The surface that the binder covers on this target, a dynein light chain from Opisthorchiidae, is formed by several beta strands, neighbouring loops and a short stretch of helix. Every structure here, and every gain, loss or tie, is a computed estimate rather than a measurement.

Target: MSEQNATVKVCDMNEQKKSKVVQLAQEAVSRFNSSKEIAGYLKTKLEEAYEGNWHCIVGRDFGSKISQEEGNFIFFYIGDRAFQMYKFG

Starting minibinder: VRLREVEPPRVDPERGVRLLSFSVAEADGRVLVVAEVRRSDLEESARVVRRYAREVARRLGAPRVTGVNVIEVDDDGEERWVFSVFFSR

Computed backbone of the complex, before any changes:
């Protein structure tokens, strides 16, 4: 089982939730190649683990600028894939 | 709160921005708009998306932008921008 390091750019989550989210992302990239499948897996797993509606976007980060006040937001990379996940509601 | 797909405001033809989806969620006086745009000029796409998102959020009583992010998604050769725009009262 290979594990890729995550490079966290923005995080507004406690350490326990941050660790869980990163772990799930590492699992997702080991199981799926498509950004859509990875995002779907993450949404399913986050909503199983935590309350609320989670929004997961996976892809290549292309010059984005992020400004966020909602909390429960994370933005990180595993390899060349960017992950944005946040709770709304 | 789940995103609901809505018909976007009319797109200005002279801008050449192709909106693929436009979804909205509301919670406790806050609004989230998620828009997918076929990859084109990022700056122009962002202007169009922010304009339309502001109009929807204003109508829903949440005119203040509190966050914006964008990520490029490439799902099997389908490249697009995914914008998330957050609003509050």
């Amino acid at each position: 089982m290979s594990e890729q390091n995550a490079t966290v750019k923005v995080c507004d989550m406690n350490e326990q939730k941050k660790s869980k989210v990163v772990q799930l992302a590492q699992e997702a990239v080991s199981r799926f190649n498509s950004s859509k499948e990875i995002a779907g897996y993450l949404k399913t797993k986050l909503e199983e683990a935590y309350e609320g509606n989670w929004h997961c976007i996976v892809g290549r980060d292309f010059g984005s600028k992020i400004s966020q006040e909602e909390g429960n937001f994370i933005f990180f990379y595993i390899g060349d894939r960017a992950f944005q996940m946040y709770k709304f509601g | 709160v789940r995103l609901r797909e809505v018909e976007p405001p009319r797109v200005d033809p002279e801008r050449g921005v192709r909106l693929l989806s436009f979804s909205v969620a509301e919670a406790d006086g806050r609004v989230l708009v998620v828009a997918e745009v076929r990859r084109s000029d990022l700056e122009e796409s962002a202007r169009v998306v922010r304009r339309y998102a502001r109009e929807v959020a204003r109508r829903l009583g949440a005119p203040r932008v509190t966050g914006v992010n964008v990520i490029e998604v490439d799902d099997d050769g389908e490249e697009r921008w995914v914008f998330s725009v957050f609003f509050s009262r």

Each mutant is built on and compared with the template, the best design so far. The starting design is the first template, and it cannot be placed reliably on the target.

The first mutant combines Ala25Gly, in the binder's first strand, with Thr66Tyr/Asn69Thr in its third, none of which has known contacts yet. For this variant, the interface is predicted to bind no differently. Its position remains uncertain, and the template stays.

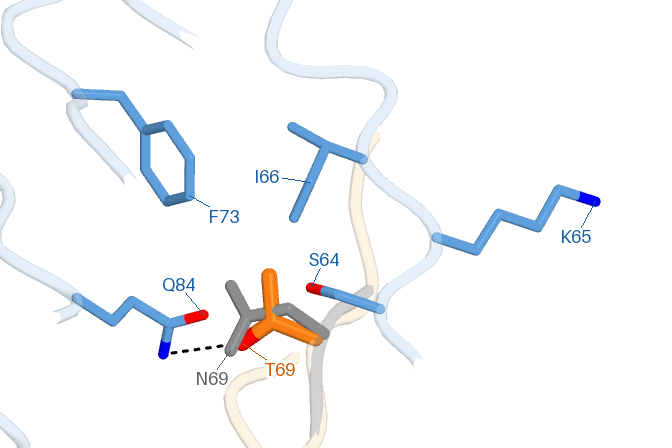
Asn69Thr near target Ser64, Ile66 and Gln84, with the old side chain gray, the new one orange and target residues blue. The close-ups each come from a single predicted structure, whose polar contacts are dashed; the text follows the consensus of the predictions, so the two can differ.

Ala25Gly/Val34Ile/Asn69Thr again starts without known contacts, this time involving the second strand. Incorporating it is expected to boost affinity greatly, and it becomes the template. Thr69 hydrogen-bonds to target Gln84 and nestles among Ser64, Ile66 and Phe75; Ile34 meets target Tyr86; Gly25 makes no lasting contact. Threonine and isoleucine both suit strands and may help seat the sheet, though no change is isolated.

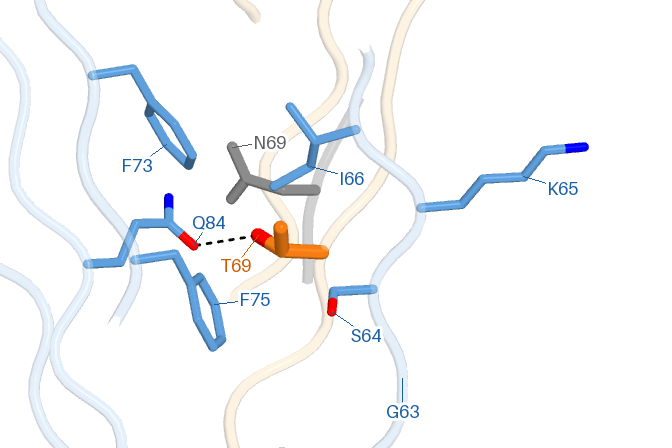
Asn69Thr with target Ser64, Ile66, Phe75 and Gln84.

In Leu32Lys/Thr66Tyr/Val70Pro, the original leucine lies against target Tyr86 and Phe88. Thr66 pairs its backbone with target Ser67 and hydrogen-bonds to Glu70, while Val70 pairs with target Phe62 and Gly63. Introducing these changes sharply lowers predicted affinity. No reliable binding arrangement remains, perhaps because both ends of the paired segment are altered.

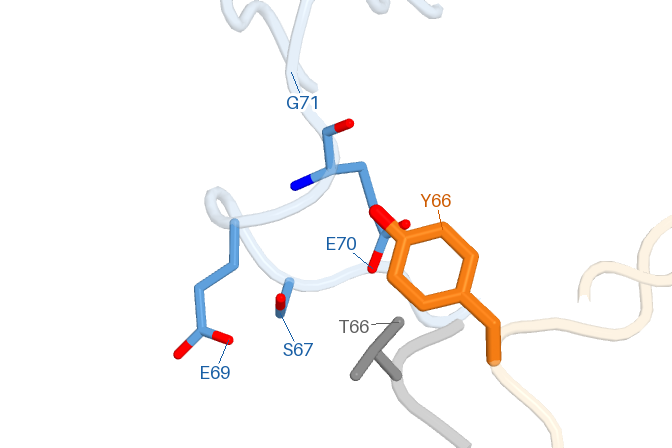
Thr66Tyr, laid onto the earlier design's pose, near target Ser67, Glu69 and Glu70.

Leu32Gly/Ile34Val/Val73Ile alters the binder residues resting on target Tyr86 and Phe88, plus a valine that grazes Ser35, Ile57 and Val58. Modelled binding deteriorates severely, leaving the complex undefined. Reduced hydrophobic cover over the aromatic rings is a plausible cause.

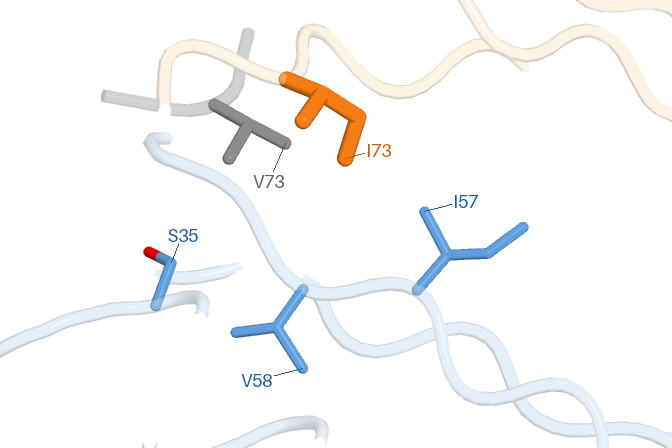
Val73Ile with target Ser35, Ile57 and Val58.

Val70Pro alone replaces the residue whose backbone bonds to target Phe62 and Gly63. For this variant, the interface is predicted to bind far worse, with no settled placement. Proline has no amide hydrogen to donate, which probably weakens strand pairing in this template.

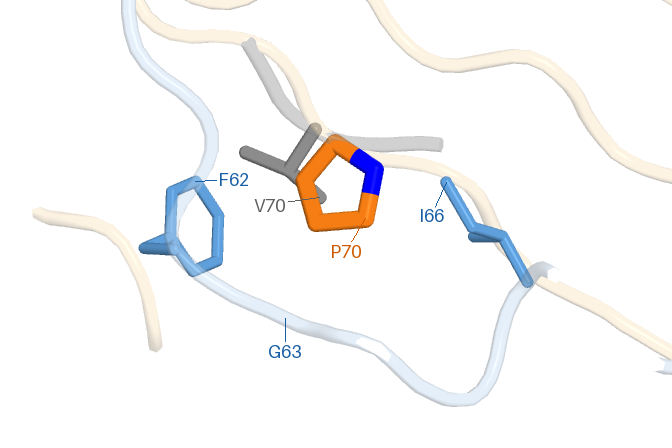
Val70Pro with target Phe62, Gly63 and Ile66.

Gly67Ser/Val68Ile/Asp74Asn stays within the third strand, where Gly67 brushes target Lys65 and Ile66, Val68 pairs with Lys65, and Asp74 skims Ser35. Incorporating it is expected to reduce affinity greatly. The binder loses its defined position; added bulk along the paired backbone might be responsible.

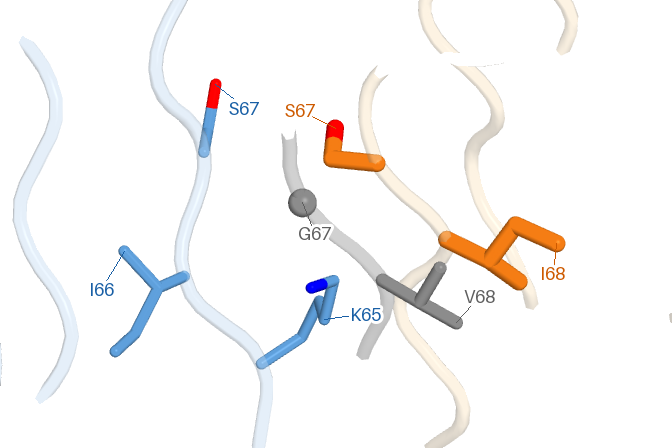
Gly67Ser/Val68Ile with target Lys65, Ile66 and Ser67.

Arg30Gln/Val68Leu/Asp75Glu replaces an arginine just reaching target Glu69 and Glu70, the valine paired with Lys65, and an aspartate hydrogen-bonded to the Lys36 backbone. Introducing it lowers computed affinity steeply, and no dependable complex emerges. The old contacts do not single out a cause.

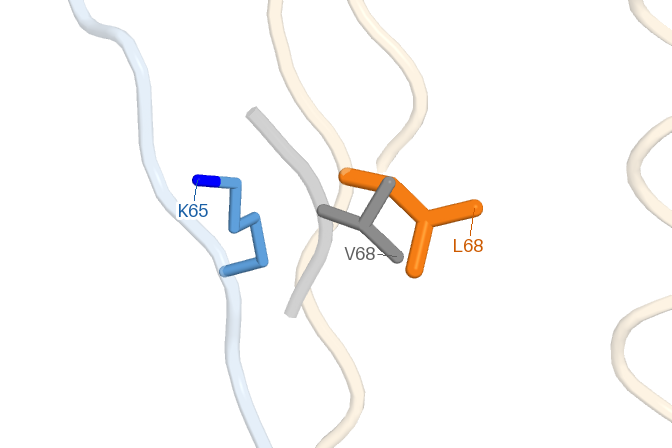
Val68Leu with target Lys65.

Thr66Tyr alone replaces the threonine bonded to target Ser67 and Glu70. Predicted binding deteriorates greatly, and the binder's placement becomes uncertain. The larger ring may be hard to accommodate as this template sits.

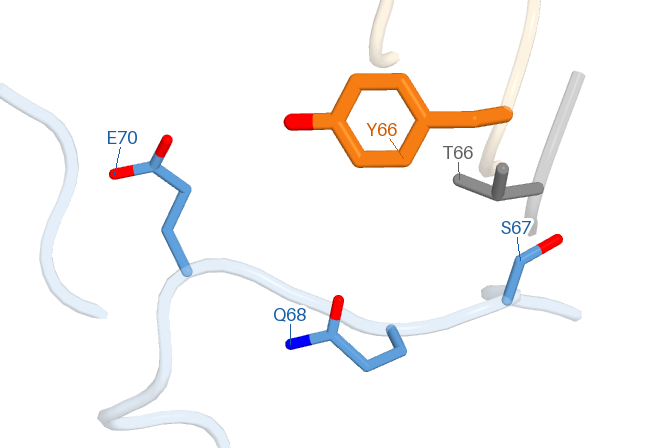
Thr66Tyr with target Ser67, Gln68 and Glu70.

Thr66Tyr/Val70Pro/Arg80Tyr joins the changes opposite target Ser67 and Phe62 with one at a fourth-strand arginine that has no lasting contact. For this variant, the interface is predicted to bind better, making it the template. Tyr66 keeps the Ser67 pairing and leans on target Ile66. Pro70 retains the backbone bond to target Phe62 and fits against Phe62, Gly63 and Ser64, while Tyr80 only grazes target Lys36. Elsewhere, the binder gains contacts with target His55, Arg60 and Phe88 but releases Phe75. Two individually harmful changes thus work in this combination, possibly through a shift in seating; Tyr80's faint contact does not explain the reversal.

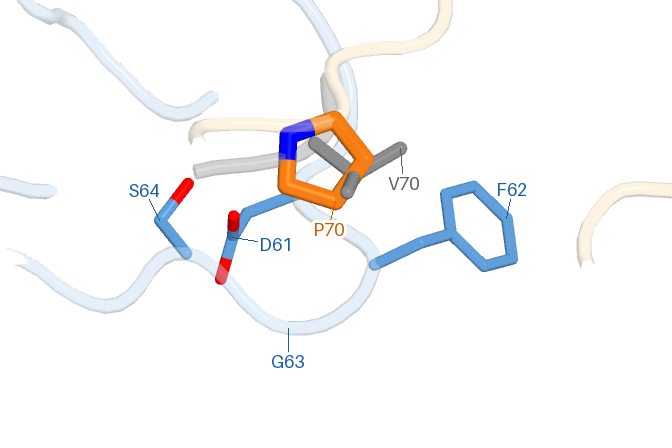
Val70Pro with target Phe62, Gly63 and Ser64.

Thr69Trp/Ile71Val/Asp75Gln alters the threonine bonded to target Gln84, an isoleucine lying across Ile57, Gly59 and their neighbours, and the aspartate beside Lys36. Incorporating it is expected to reduce affinity drastically, and no clear arrangement survives. Tryptophan may crowd the centre of the interface while valine underfills it.

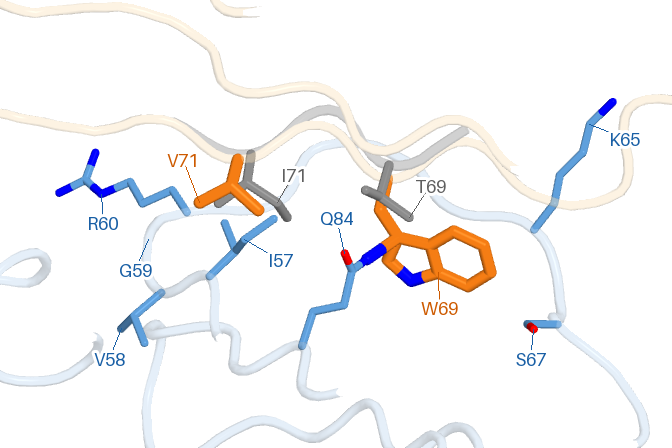
Thr69Trp/Ile71Val with target Ile57, Gly59 and Gln84.

In Val1Leu/Pro70Val/Ser88Glu, the original Val1 touches target Gly89, Pro70 sits against Phe62 through Ser64, and Ser88 has no steady partner. Introducing these changes lowers predicted affinity heavily, leaving the complex unresolved. Tyr66 may now depend on Pro70, although either terminal change could contribute.

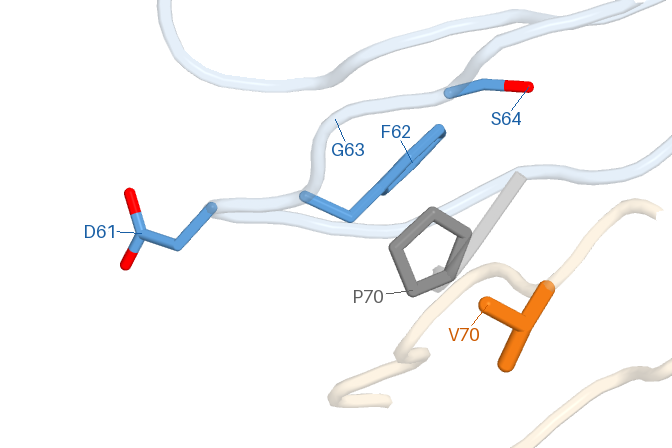
Pro70Val with target Phe62, Gly63 and Ser64.

Arg18Glu/Leu32Lys/Arg50Glu/Glu55Arg replaces the leucine on target Tyr86 and Phe88, along with a loop residue and two helix residues that lack lasting contacts. Modelled binding improves, and this becomes the template. Lys32 still covers both rings and adds a salt bridge to target Glu70, while the other three remain uninvolved. Tyr66 now hydrogen-bonds to target Glu70 and Ser84 to target Gln84, though some packing shifts. Lysine's hydrocarbon stem and charged tip seem suited to this aromatic and acidic corner, but its earlier appearance in a losing mutant suggests that context matters.

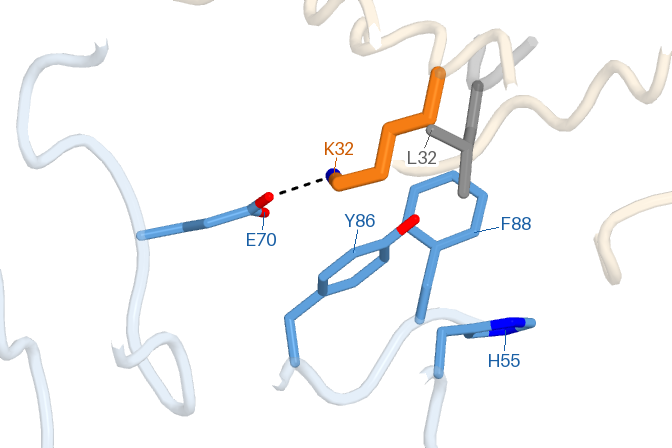
Leu32Lys with target His55, Glu70, Tyr86 and Phe88.

Lys32His alone replaces that lysine, which bridges to target Glu70 and lies over Tyr86 and Phe88. For this variant, the interface is predicted to bind better, and it is carried forward. His32 hydrogen-bonds to target Glu70 and fits against all three residues. A compact polar ring probably serves both surfaces with less flexibility to lose.

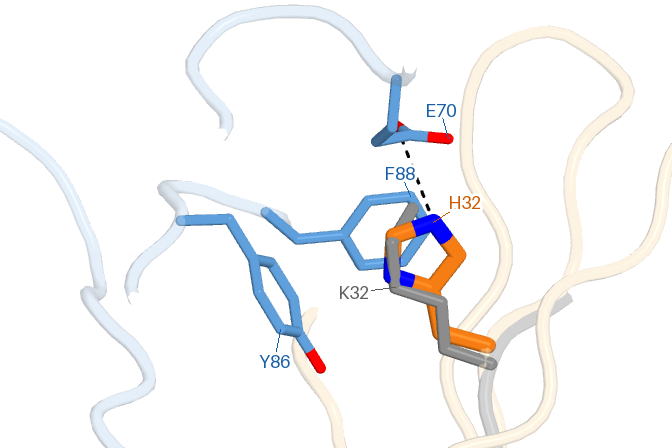
Lys32His with target Glu70, Tyr86 and Phe88.

Arg2Asp/His32Thr/Val82Gln replaces that histidine, an arginine resting on target Asn53, and a valine on target Ile57. Incorporating it is expected to reduce affinity greatly, with no trustworthy placement. Threonine may be too short to span its site, and glutamine too polar for its hydrophobic neighbour.

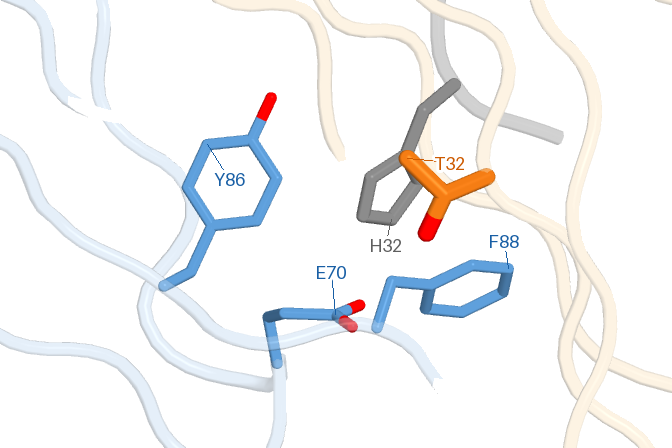
His32Thr with target Glu70, Tyr86 and Phe88.

In Glu26Ala/Asp75Asn/Ser84Gly/Phe86Tyr, the original Glu26 grazes target Phe88, Asp75 forms a salt bridge with Lys36, Ser84 bonds to Gln84, and Phe86 meets Phe73 and Tyr86. Introducing it lowers predicted affinity markedly, although the complex stays defined. Asn75 loses the salt bridge and Gly84 its hydrogen bond. The binder's new Tyr86 bonds to target Gln84 but leaves Phe73, and His32 parts from target Glu70. Together, these losses likely outweigh the new bond.

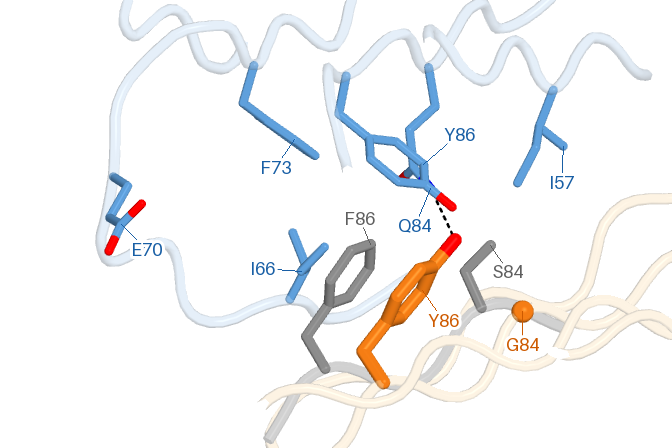
Ser84Gly/Phe86Tyr with target Ile66, Phe73, Gln84 and Tyr86.

His32Val/Ile34Val/Ile71Ser alters the histidine at target Glu70, the isoleucine on His55 and Ile57, and the isoleucine against Ile57, Gly59, Phe75 and Gln84. Computed binding deteriorates severely, and the binder has no clear position. Shrinking all three probably removes too much packing.

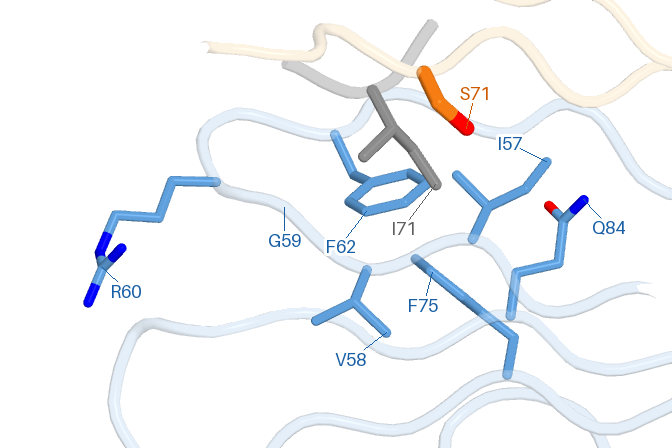
Ile71Ser with target Ile57, Gly59, Phe75 and Gln84.

The best design overall is therefore the template produced by Lys32His, which has a confidently modelled interface and is predicted to bind far better than the start.

Its sequence: VRLREVEPPRVDPERGVELLSFSVGEADGRVHVIAEVRRSDLEESARVVERYARRVARRLGAPRVYGVTPIEVDDDGEEYWVFSVFFSR

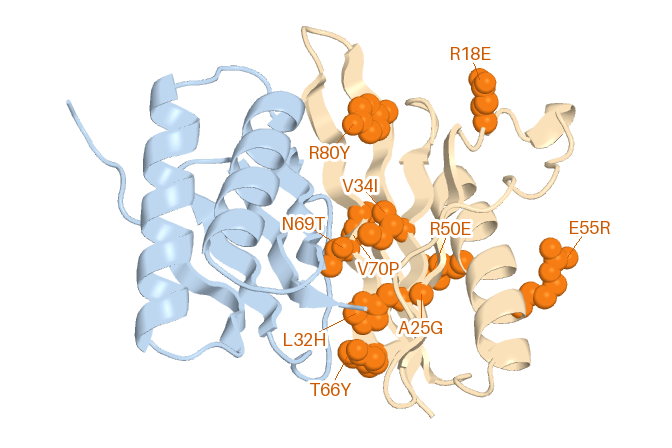
The final complex, with the target pale blue, the binder pale orange and side chains that differ from the start as orange spheres.

For this target, the predictions favor a binder strand that pairs through Tyr66, Val68, Pro70 and Glu72 with target Ser67, Lys65, Phe62 and Arg60. Along that strand, they favor a small polar residue at 69 to reach target Gln84, a full-sized hydrophobe at 71 against Ile57 and Phe75, and acids at 72 and 75 opposite Arg60 and Lys36. Beside it, binder Ile34, Val82 and Phe86 supply hydrophobic cover, and Ser84 adds a hydrogen bond. Position 32 does best with histidine, which spans the target's aromatic rings and Glu70.

The predictions argue against shrinking binder positions 32, 34 and 71, enlarging 67 through 69, or neutralizing Asp75, although that evidence comes from combined changes. Tyr66 and Pro70 are best kept together with Tyr80, since each alone is predicted to do harm.